The target was small ribosomal subunit protein eS24 from Thermococcus sibiricus.

Target sequence: MEIRVIDTKENKLLGRKEIYFEVIHEGEPTPSRADVKGKLVAMLDLNPEATVVQYIRSYFGSHVSEGYAKAYESKERMLYIEPEYVLRREGIIQEQEE

Starting antibody Fv, with heavy (HC) and light (LC) chains each numbered sequentially: VH: QITLKESGPTLVKPTQTLTLTCTFSGFSVSSASLNVSWIRQPPGKALEWLALINARDYKHNNPSLKSRLTVTKDTSKNQVVLTMTNMDPVDTATYYCARGRGPPFLAYWGQGTLVTVSS VL: DIQMTQSPSSLSTSVGDRVTITCRASQGIENLLAWYQQKPGKAPKLLIYEAFVLESGVASRFSGSGSGTDFTFTISSLQPEDVATYFCQQVYDFPYTFGQGTKLEIK

Backbone model:
Amino acid sequence: MEIRVIDTKENKLLGRKEIYFEVIHEGEPTPSRADVKGKLVAMLDLNPEATVVQYIRSYFGSHVSEGYAKAYESKERMLYIEPEYVLRREGIIQEQEE
Amino acid sequence: QITLKESGPTLVKPTQTLTLTCTFSGFSVSSASLNVSWIRQPPGKALEWLALINARDYKHNNPSLKSRLTVTKDTSKNQVVLTMTNMDPVDTATYYCARGRGPPFLAYWGQGTLVTVSS
Amino acid sequence: DIQMTQSPSSLSTSVGDRVTITCRASQGIENLLAWYQQKPGKAPKLLIYEAFVLESGVASRFSGSGSGTDFTFTISSLQPEDVATYFCQQVYDFPYTFGQGTKLEIK
Repeated sequence: MEIRVIDTKENKLLGRKEIYFEVIHEGEPTPSRADVKGKLVAMLDLNPEATVVQYIRSYFGSHVSEGYAKAYESKERMLYIEPEYVLRREGIIQEQEE
Repeated sequence: QITLKESGPTLVKPTQTLTLTCTFSGFSVSSASLNVSWIRQPPGKALEWLALINARDYKHNNPSLKSRLTVTKDTSKNQVVLTMTNMDPVDTATYYCARGRGPPFLAYWGQGTLVTVSS
Repeated sequence: DIQMTQSPSSLSTSVGDRVTITCRASQGIENLLAWYQQKPGKAPKLLIYEAFVLESGVASRFSGSGSGTDFTFTISSLQPEDVATYFCQQVYDFPYTFGQGTKLEIK
């Protein structure tokens, strides 16, 4: 798969970069959030413990997906801002008994 | 400064085809970050999302109108074009083009153009 | 299609009052919700994205909260210039549907 960064916005109030990207996955299924995160972190020199991939969304009949990721200045900042379900889905916090 | 402007006919007869253009200033439709939506609003009613085209020419039409809508881009004129077939009086609305800063969140809107469908 | 239901349909209140508008999605949409303000004769203006994040240049009296299916938009102290119709929009799945709108007026 190939990742292309489309746009980046610095949100100083939230202490994060808002990263919009494409995933080019010709001949492959839509990649996982984990695989995409690993590549984004390497490409952009991000902190993997403070980065979440919000979504990867395919267009109908396309081998290109659009994506949205957020890279925080610190893990503490991310834990304060991000919804619990995003953090749990990313494996940053553990499943909680209810 | 990025601006968008809708243009096209203000009056269309039933069954005719509507063609609207969205002209960009301060932004190129050839940009890798192109993501443009068309939205309409009947007078006094809710906004309805119609269609989207991106930089790679991938498109998504609202299923309720899918066969009637075509979205294309014209890089030579720096425009995105909406075509809507078989117009009916219920299609009377203000039509907007809008661009996302990131694709789903529409941060830049044109002023809109009212299209009236009447015999 | 994901249906977005706003409440109330209209609201008339006084300058300085706290205004609350709700938006409910027919299925979970995470935090992928936007709020727009539309004044008569004008295009919608994005106020809030990602359920709670203020767009640049938007006054701090506007706020949003919620995730999943239930979302709230608040004006902490209504100003005369806030007379408008407010729309939510889900951006979780195509088509990116809007709520029916809430018309806000001053008594």

Every structure and outcome described here was predicted by a model, and none was measured in an experiment.

## Round 1: LC 30 and 91

Changing LC glutamate 30 to tyrosine and LC valine 91 to aspartate was a predicted loss for binding. Glu30 had hydrogen-bonded to target Gln54, rested against Tyr85 and formed a salt bridge with Arg89. Tyrosine kept only the Tyr85 contact, while Asp91 preserved a backbone hydrogen bond to target Arg57. The missing polar interactions were a plausible cause, although the substitutions were not tested separately. Neither was kept.

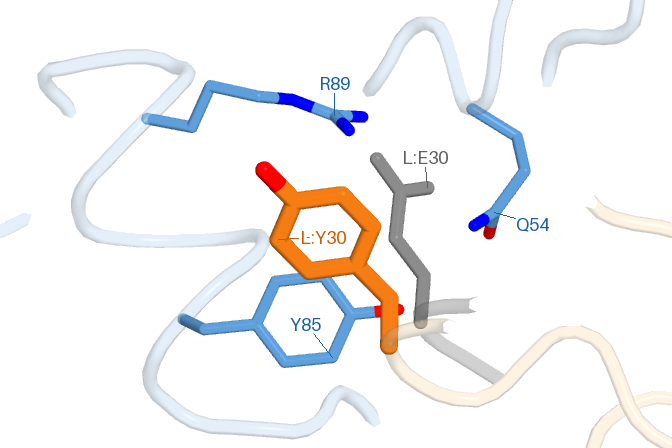
LC glutamate 30 to tyrosine, with the old side chain in gray, the new one in orange, and target Gln54, Tyr85 and Arg89 in blue. Here and below, any dashes link polar atoms that lie close in one sampled model; the discussion ignores those that don't recur across predictions.

## Round 2: HC 32

Predicted binding strength for the HC alanine 32 to serine variant seemed level with the starting design. Both residues only grazed target Ile6, and the added hydroxyl found no partner on the target. Alanine stayed.

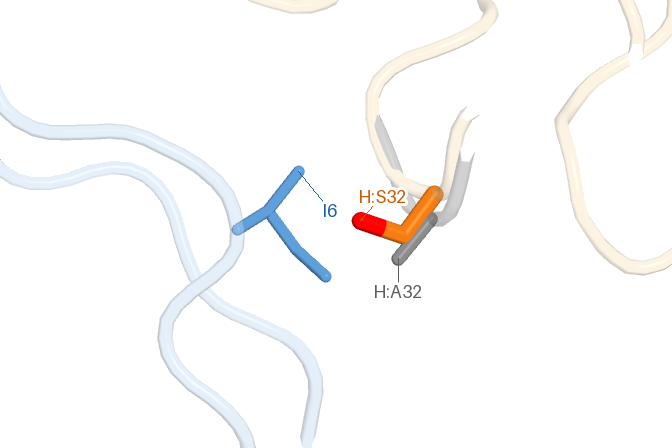
HC alanine 32 to serine, beside target Ile6.

## Round 3: HC 103

When HC proline 103 to tryptophan was introduced, the modelled complex was slightly weaker. Proline, in CDR-H3, had only brushed target Tyr20 and Glu66. Tryptophan hydrogen-bonded to Tyr20 and lay against Tyr20, Tyr55 and Tyr68. However, HC Arg101 lost its packing with target Lys9, as did LC Phe94 with target Tyr59. Accommodating the large ring may have cost more than its contacts returned, and it was dropped.

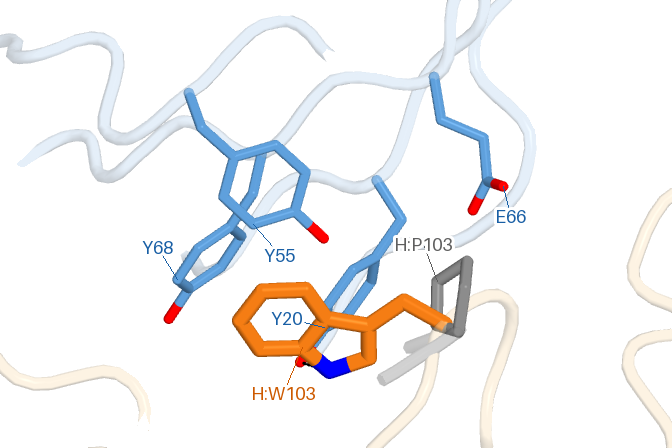
HC proline 103 to tryptophan, with target Tyr20, Tyr55, Glu66 and Tyr68.

## Round 4: HC 102 and LC 30

In the variant combining HC glycine 102 to valine with LC glutamate 30 to valine, the binder's predicted hold on the target was weaker. Gly102 had scarcely reached target Tyr20, whereas valine sat against Tyr20, Tyr55 and Glu66. LC Val30 still touched target Tyr85 but could not bond to Gln54 or Arg89. The parallel with round 1 suggested that the glutamate mattered, though a second substitution again prevented firm attribution. The starting design remained the best design so far.

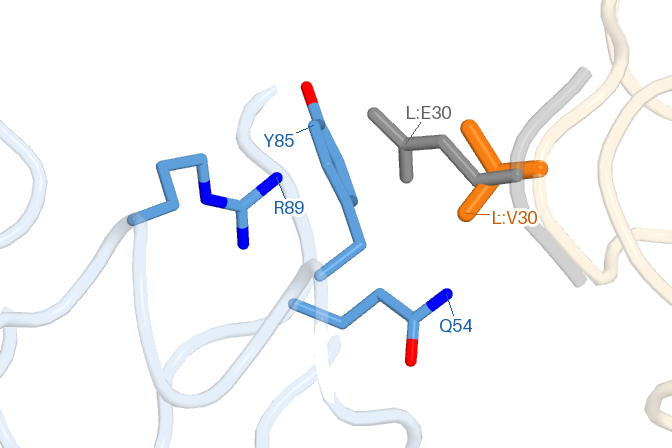
LC glutamate 30 to valine, with target Gln54, Tyr85 and Arg89.

## Round 5: LC 92

Changing LC tyrosine 92 to aspartate was a non-event for predicted binding. Both residues hydrogen-bonded to target Arg57 through their backbone, which probably explained why such different side chains were tolerated. Aspartate formed no salt bridge with that arginine, and it was not adopted.

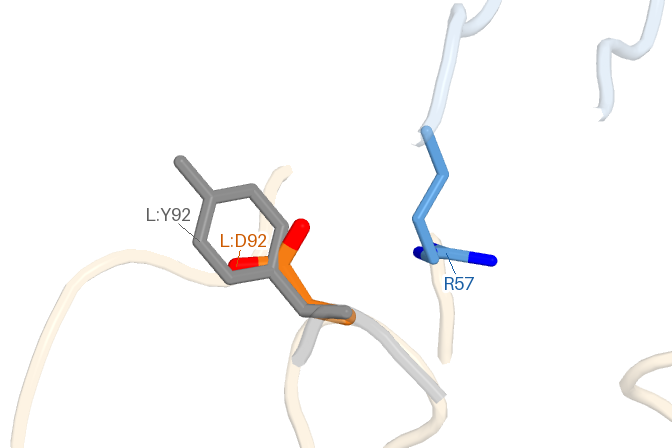
LC tyrosine 92 to aspartate, beside target Arg57.

## Round 6: LC 96

Computed binding for the LC tyrosine 96 to histidine variant seemed on a par with the best design so far. Tyrosine had hydrogen-bonded to target Arg57, while histidine made no lasting target contact. Either that bond contributed little, or a new one between HC Asn54 and target Tyr59 compensated. Tyrosine was retained.

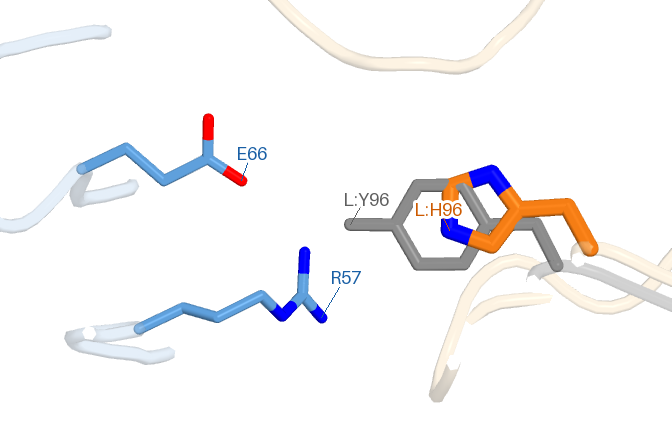
LC tyrosine 96 to histidine, with target Arg57 and Glu66.

## Round 7: LC 50 and 55

When LC glutamate 50 to aspartate and LC glutamate 55 to aspartate were introduced, the predicted complex was weaker. Glu50 had formed salt bridges with target Arg16 and Lys70 and a hydrogen bond with Tyr68. Aspartate, with the same charge but one carbon less, kept Arg16 and Tyr68, lost Lys70 and sat near the target's negatively charged Glu18. LC Asp55 preserved the salt bridge to target Lys9. The contacts pointed to insufficient reach at position 50, without clearing position 55. Both glutamates stayed.

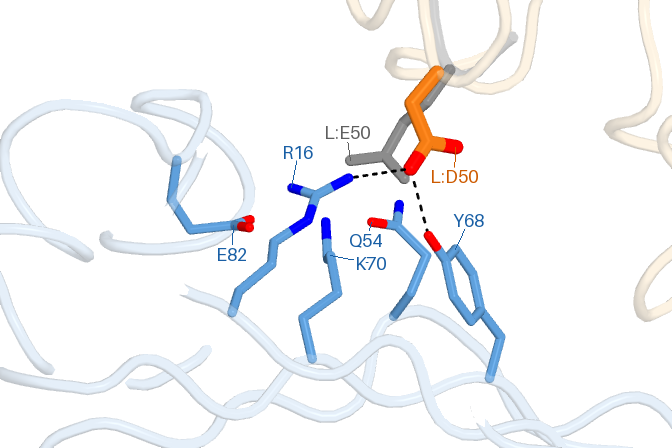
LC glutamate 50 to aspartate, with target Arg16, Gln54, Tyr68, Lys70 and Glu82.

## Round 8: HC 58 and LC 31

With HC tyrosine 58 to leucine and LC asparagine 31 to histidine, the binder's modelled hold on the target was stronger. Leu58 maintained contact with target Tyr59 but lost Ser62. Asn31 had hydrogen-bonded to target Gln54 and made a backbone hydrogen bond with Tyr85. Histidine gave up Gln54, kept the backbone bond, added a hydrogen bond to Tyr85 and nestled against Pro83 and Tyr85. A flat, polar ring plausibly suited this patch by offering both packing and hydrogen bonding. Both substitutions were carried forward.

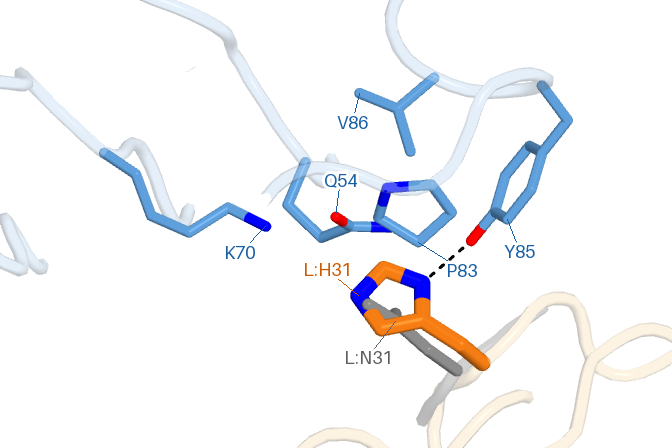
LC asparagine 31 to histidine, with target Gln54, Lys70, Pro83, Tyr85 and Val86.

## Round 9: HC 58

Returning HC leucine 58 to tyrosine made no real difference to predicted binding. Leucine had touched only target Tyr59, while tyrosine also reached Val64 and Ser62, hydrogen-bonding to the latter. Because the previous gain survived this reversal, LC His31 was its likely source. Leu58 remained in the best design so far.

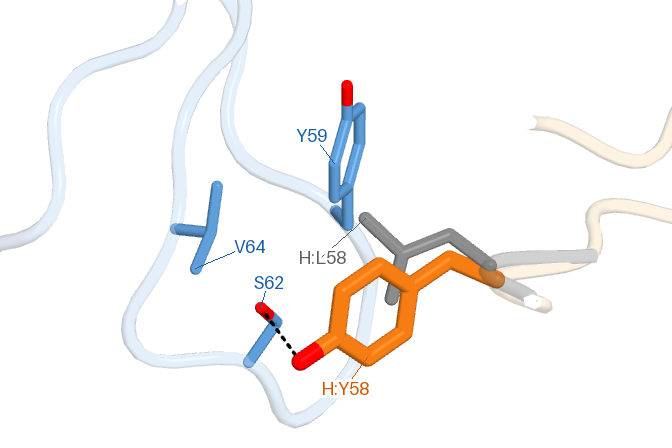
HC leucine 58 to tyrosine, with target Tyr59, Ser62 and Val64.

## Round 10: HC 101

Expected binding strength for the HC arginine 101 to isoleucine variant seemed level with the best design so far. Arginine had lain against target Lys9 and formed a salt bridge with Glu18. Isoleucine instead contacted target Tyr20 and made a backbone hydrogen bond with it. The trade appeared even, and arginine stayed.

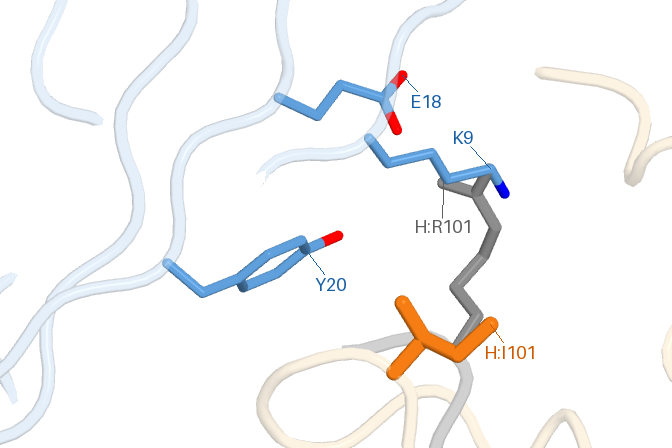
HC arginine 101 to isoleucine, with target Lys9, Glu18 and Tyr20.

## Round 11: HC 103

When HC proline 103 to glycine was introduced, the modelled complex was tighter. In this background proline had made a backbone hydrogen bond with target Tyr55, whereas glycine merely skimmed Tyr20 and Tyr55, so the contacts did not explain the gain. Glycine permits backbone angles that proline forbids and may have let the loop settle with less strain. It was carried forward.

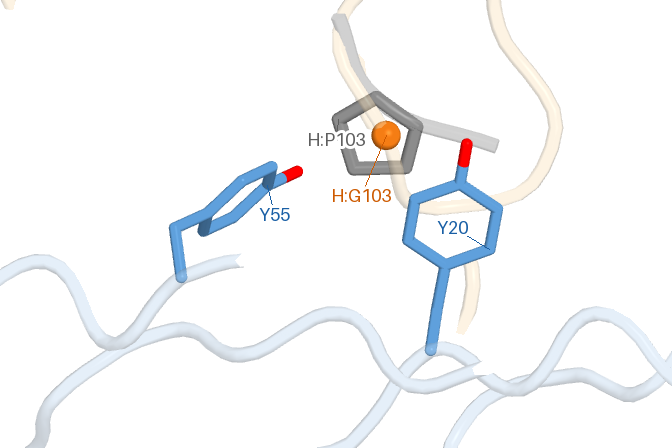
HC proline 103 to glycine, with target Tyr20 and Tyr55.

## Round 12: HC 33 and 35

In the variant with HC serine 33 to alanine and HC asparagine 35 to arginine, the predicted hold on the target was slightly stronger. Position 33 only grazed target Ile6 before and after. Asn35 had made no stable target contact, but the longer, positive arginine formed a salt bridge with target Glu66, which HC Leu58 now also touched. That bridge was the likelier contributor, though it was not isolated. Both substitutions were kept.

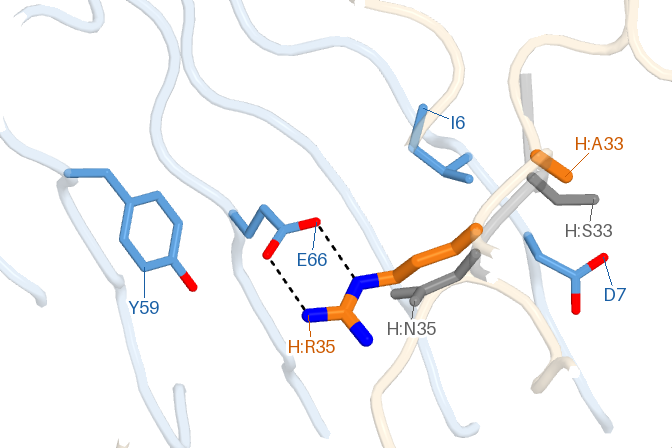
HC serine 33 to alanine and HC asparagine 35 to arginine, with target Ile6, Asp7, Tyr59 and Glu66.

## Round 13: HC 101

Changing HC arginine 101 to aspartate was a slight gain for predicted binding. By this stage arginine had a salt bridge with target Asp7 and a hydrogen bond to the Thr8 backbone, but it also pressed against the positive Lys9. Aspartate reversed the arrangement, pairing with Lys9 while lying near the negative Asp7. Each residue thus faced both attraction and repulsion, and the balance apparently leaned toward aspartate, which was kept.

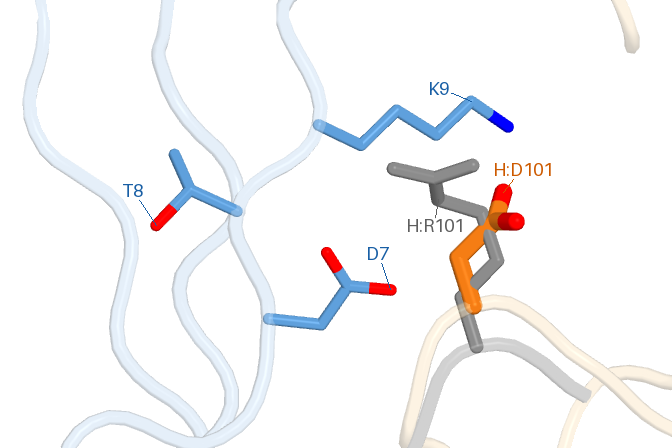
HC arginine 101 to aspartate, with target Asp7, Thr8 and Lys9.

## Round 14: HC 103 and LC 55

With HC glycine 103 to tyrosine and LC glutamate 55 to aspartate, computed binding strength seemed far lower than for the best design so far. Glycine had hardly met target Tyr20, while tyrosine leaned on it and hydrogen-bonded to Lys9. Asp55 retained its salt bridge to that lysine. Meanwhile, HC Pro104 lost its packing with target Tyr20, HC Leu58 lost target Glu66, and LC Tyr49 lost its hydrogen bond to target Asn11. Bulk at 103 may have displaced neighbors, echoing round 3, but Asp55 had also appeared in round 7 and could have shared the blame. Neither was kept.

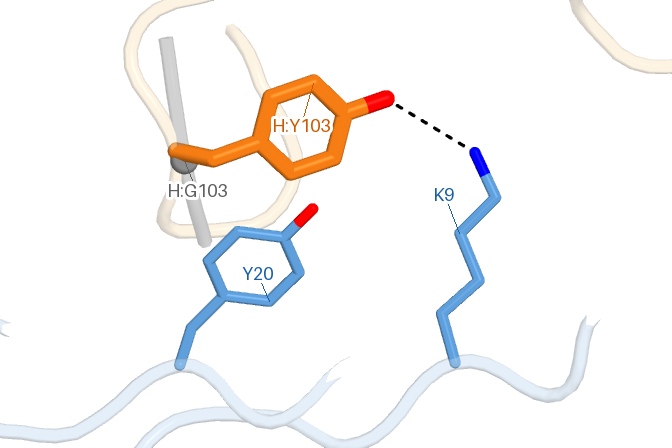
HC glycine 103 to tyrosine, with target Lys9 and Tyr20.

## The resulting design

The best design overall came from round 13 and was predicted to bind far better than the start, with a confidently modelled interface. It carried HC Ala33, Arg35, Leu58, Asp101 and Gly103, together with LC His31.

Final sequence: VH: QITLKESGPTLVKPTQTLTLTCTFSGFSVSSAALRVSWIRQPPGKALEWLALINARDLKHNNPSLKSRLTVTKDTSKNQVVLTMTNMDPVDTATYYCARGDGGPFLAYWGQGTLVTVSS VL: DIQMTQSPSSLSTSVGDRVTITCRASQGIEHLLAWYQQKPGKAPKLLIYEAFVLESGVASRFSGSGSGTDFTFTISSLQPEDVATYFCQQVYDFPYTFGQGTKLEIK

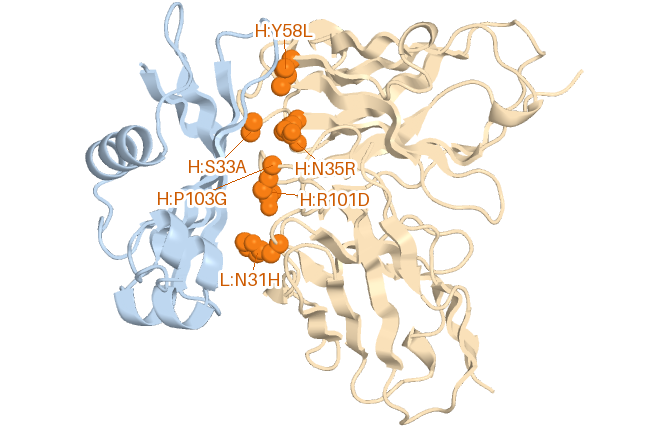
The final complex, with the target in pale blue, the binder in pale orange and side chains that differ from the start as orange spheres.

## What this target wanted

Much of the modelled interface rested on the light chain. The predictions favored histidine at LC 31 against target Pro83 and Tyr85. They also favored keeping glutamates at LC 30, facing target Gln54 and Arg89, at LC 50, facing Arg16 and Lys70, and at LC 55, facing Lys9, although that evidence came from paired substitutions.

On the heavy chain, they favored glycine at 103 and, more mildly, aspartate at 101 opposite target Lys9 and probably arginine at 35 opposite target Glu66. HC 32 and 58 and LC 92 and 96 tolerated the alternatives tried.

The predictions argued against large aromatic residues at HC 103, removing the charge at LC 30, and shortening the LC 50 and 55 glutamates together. Extra contacts alone were a poor guide to predicted binding, while charge, reach and probably backbone freedom appeared to matter more.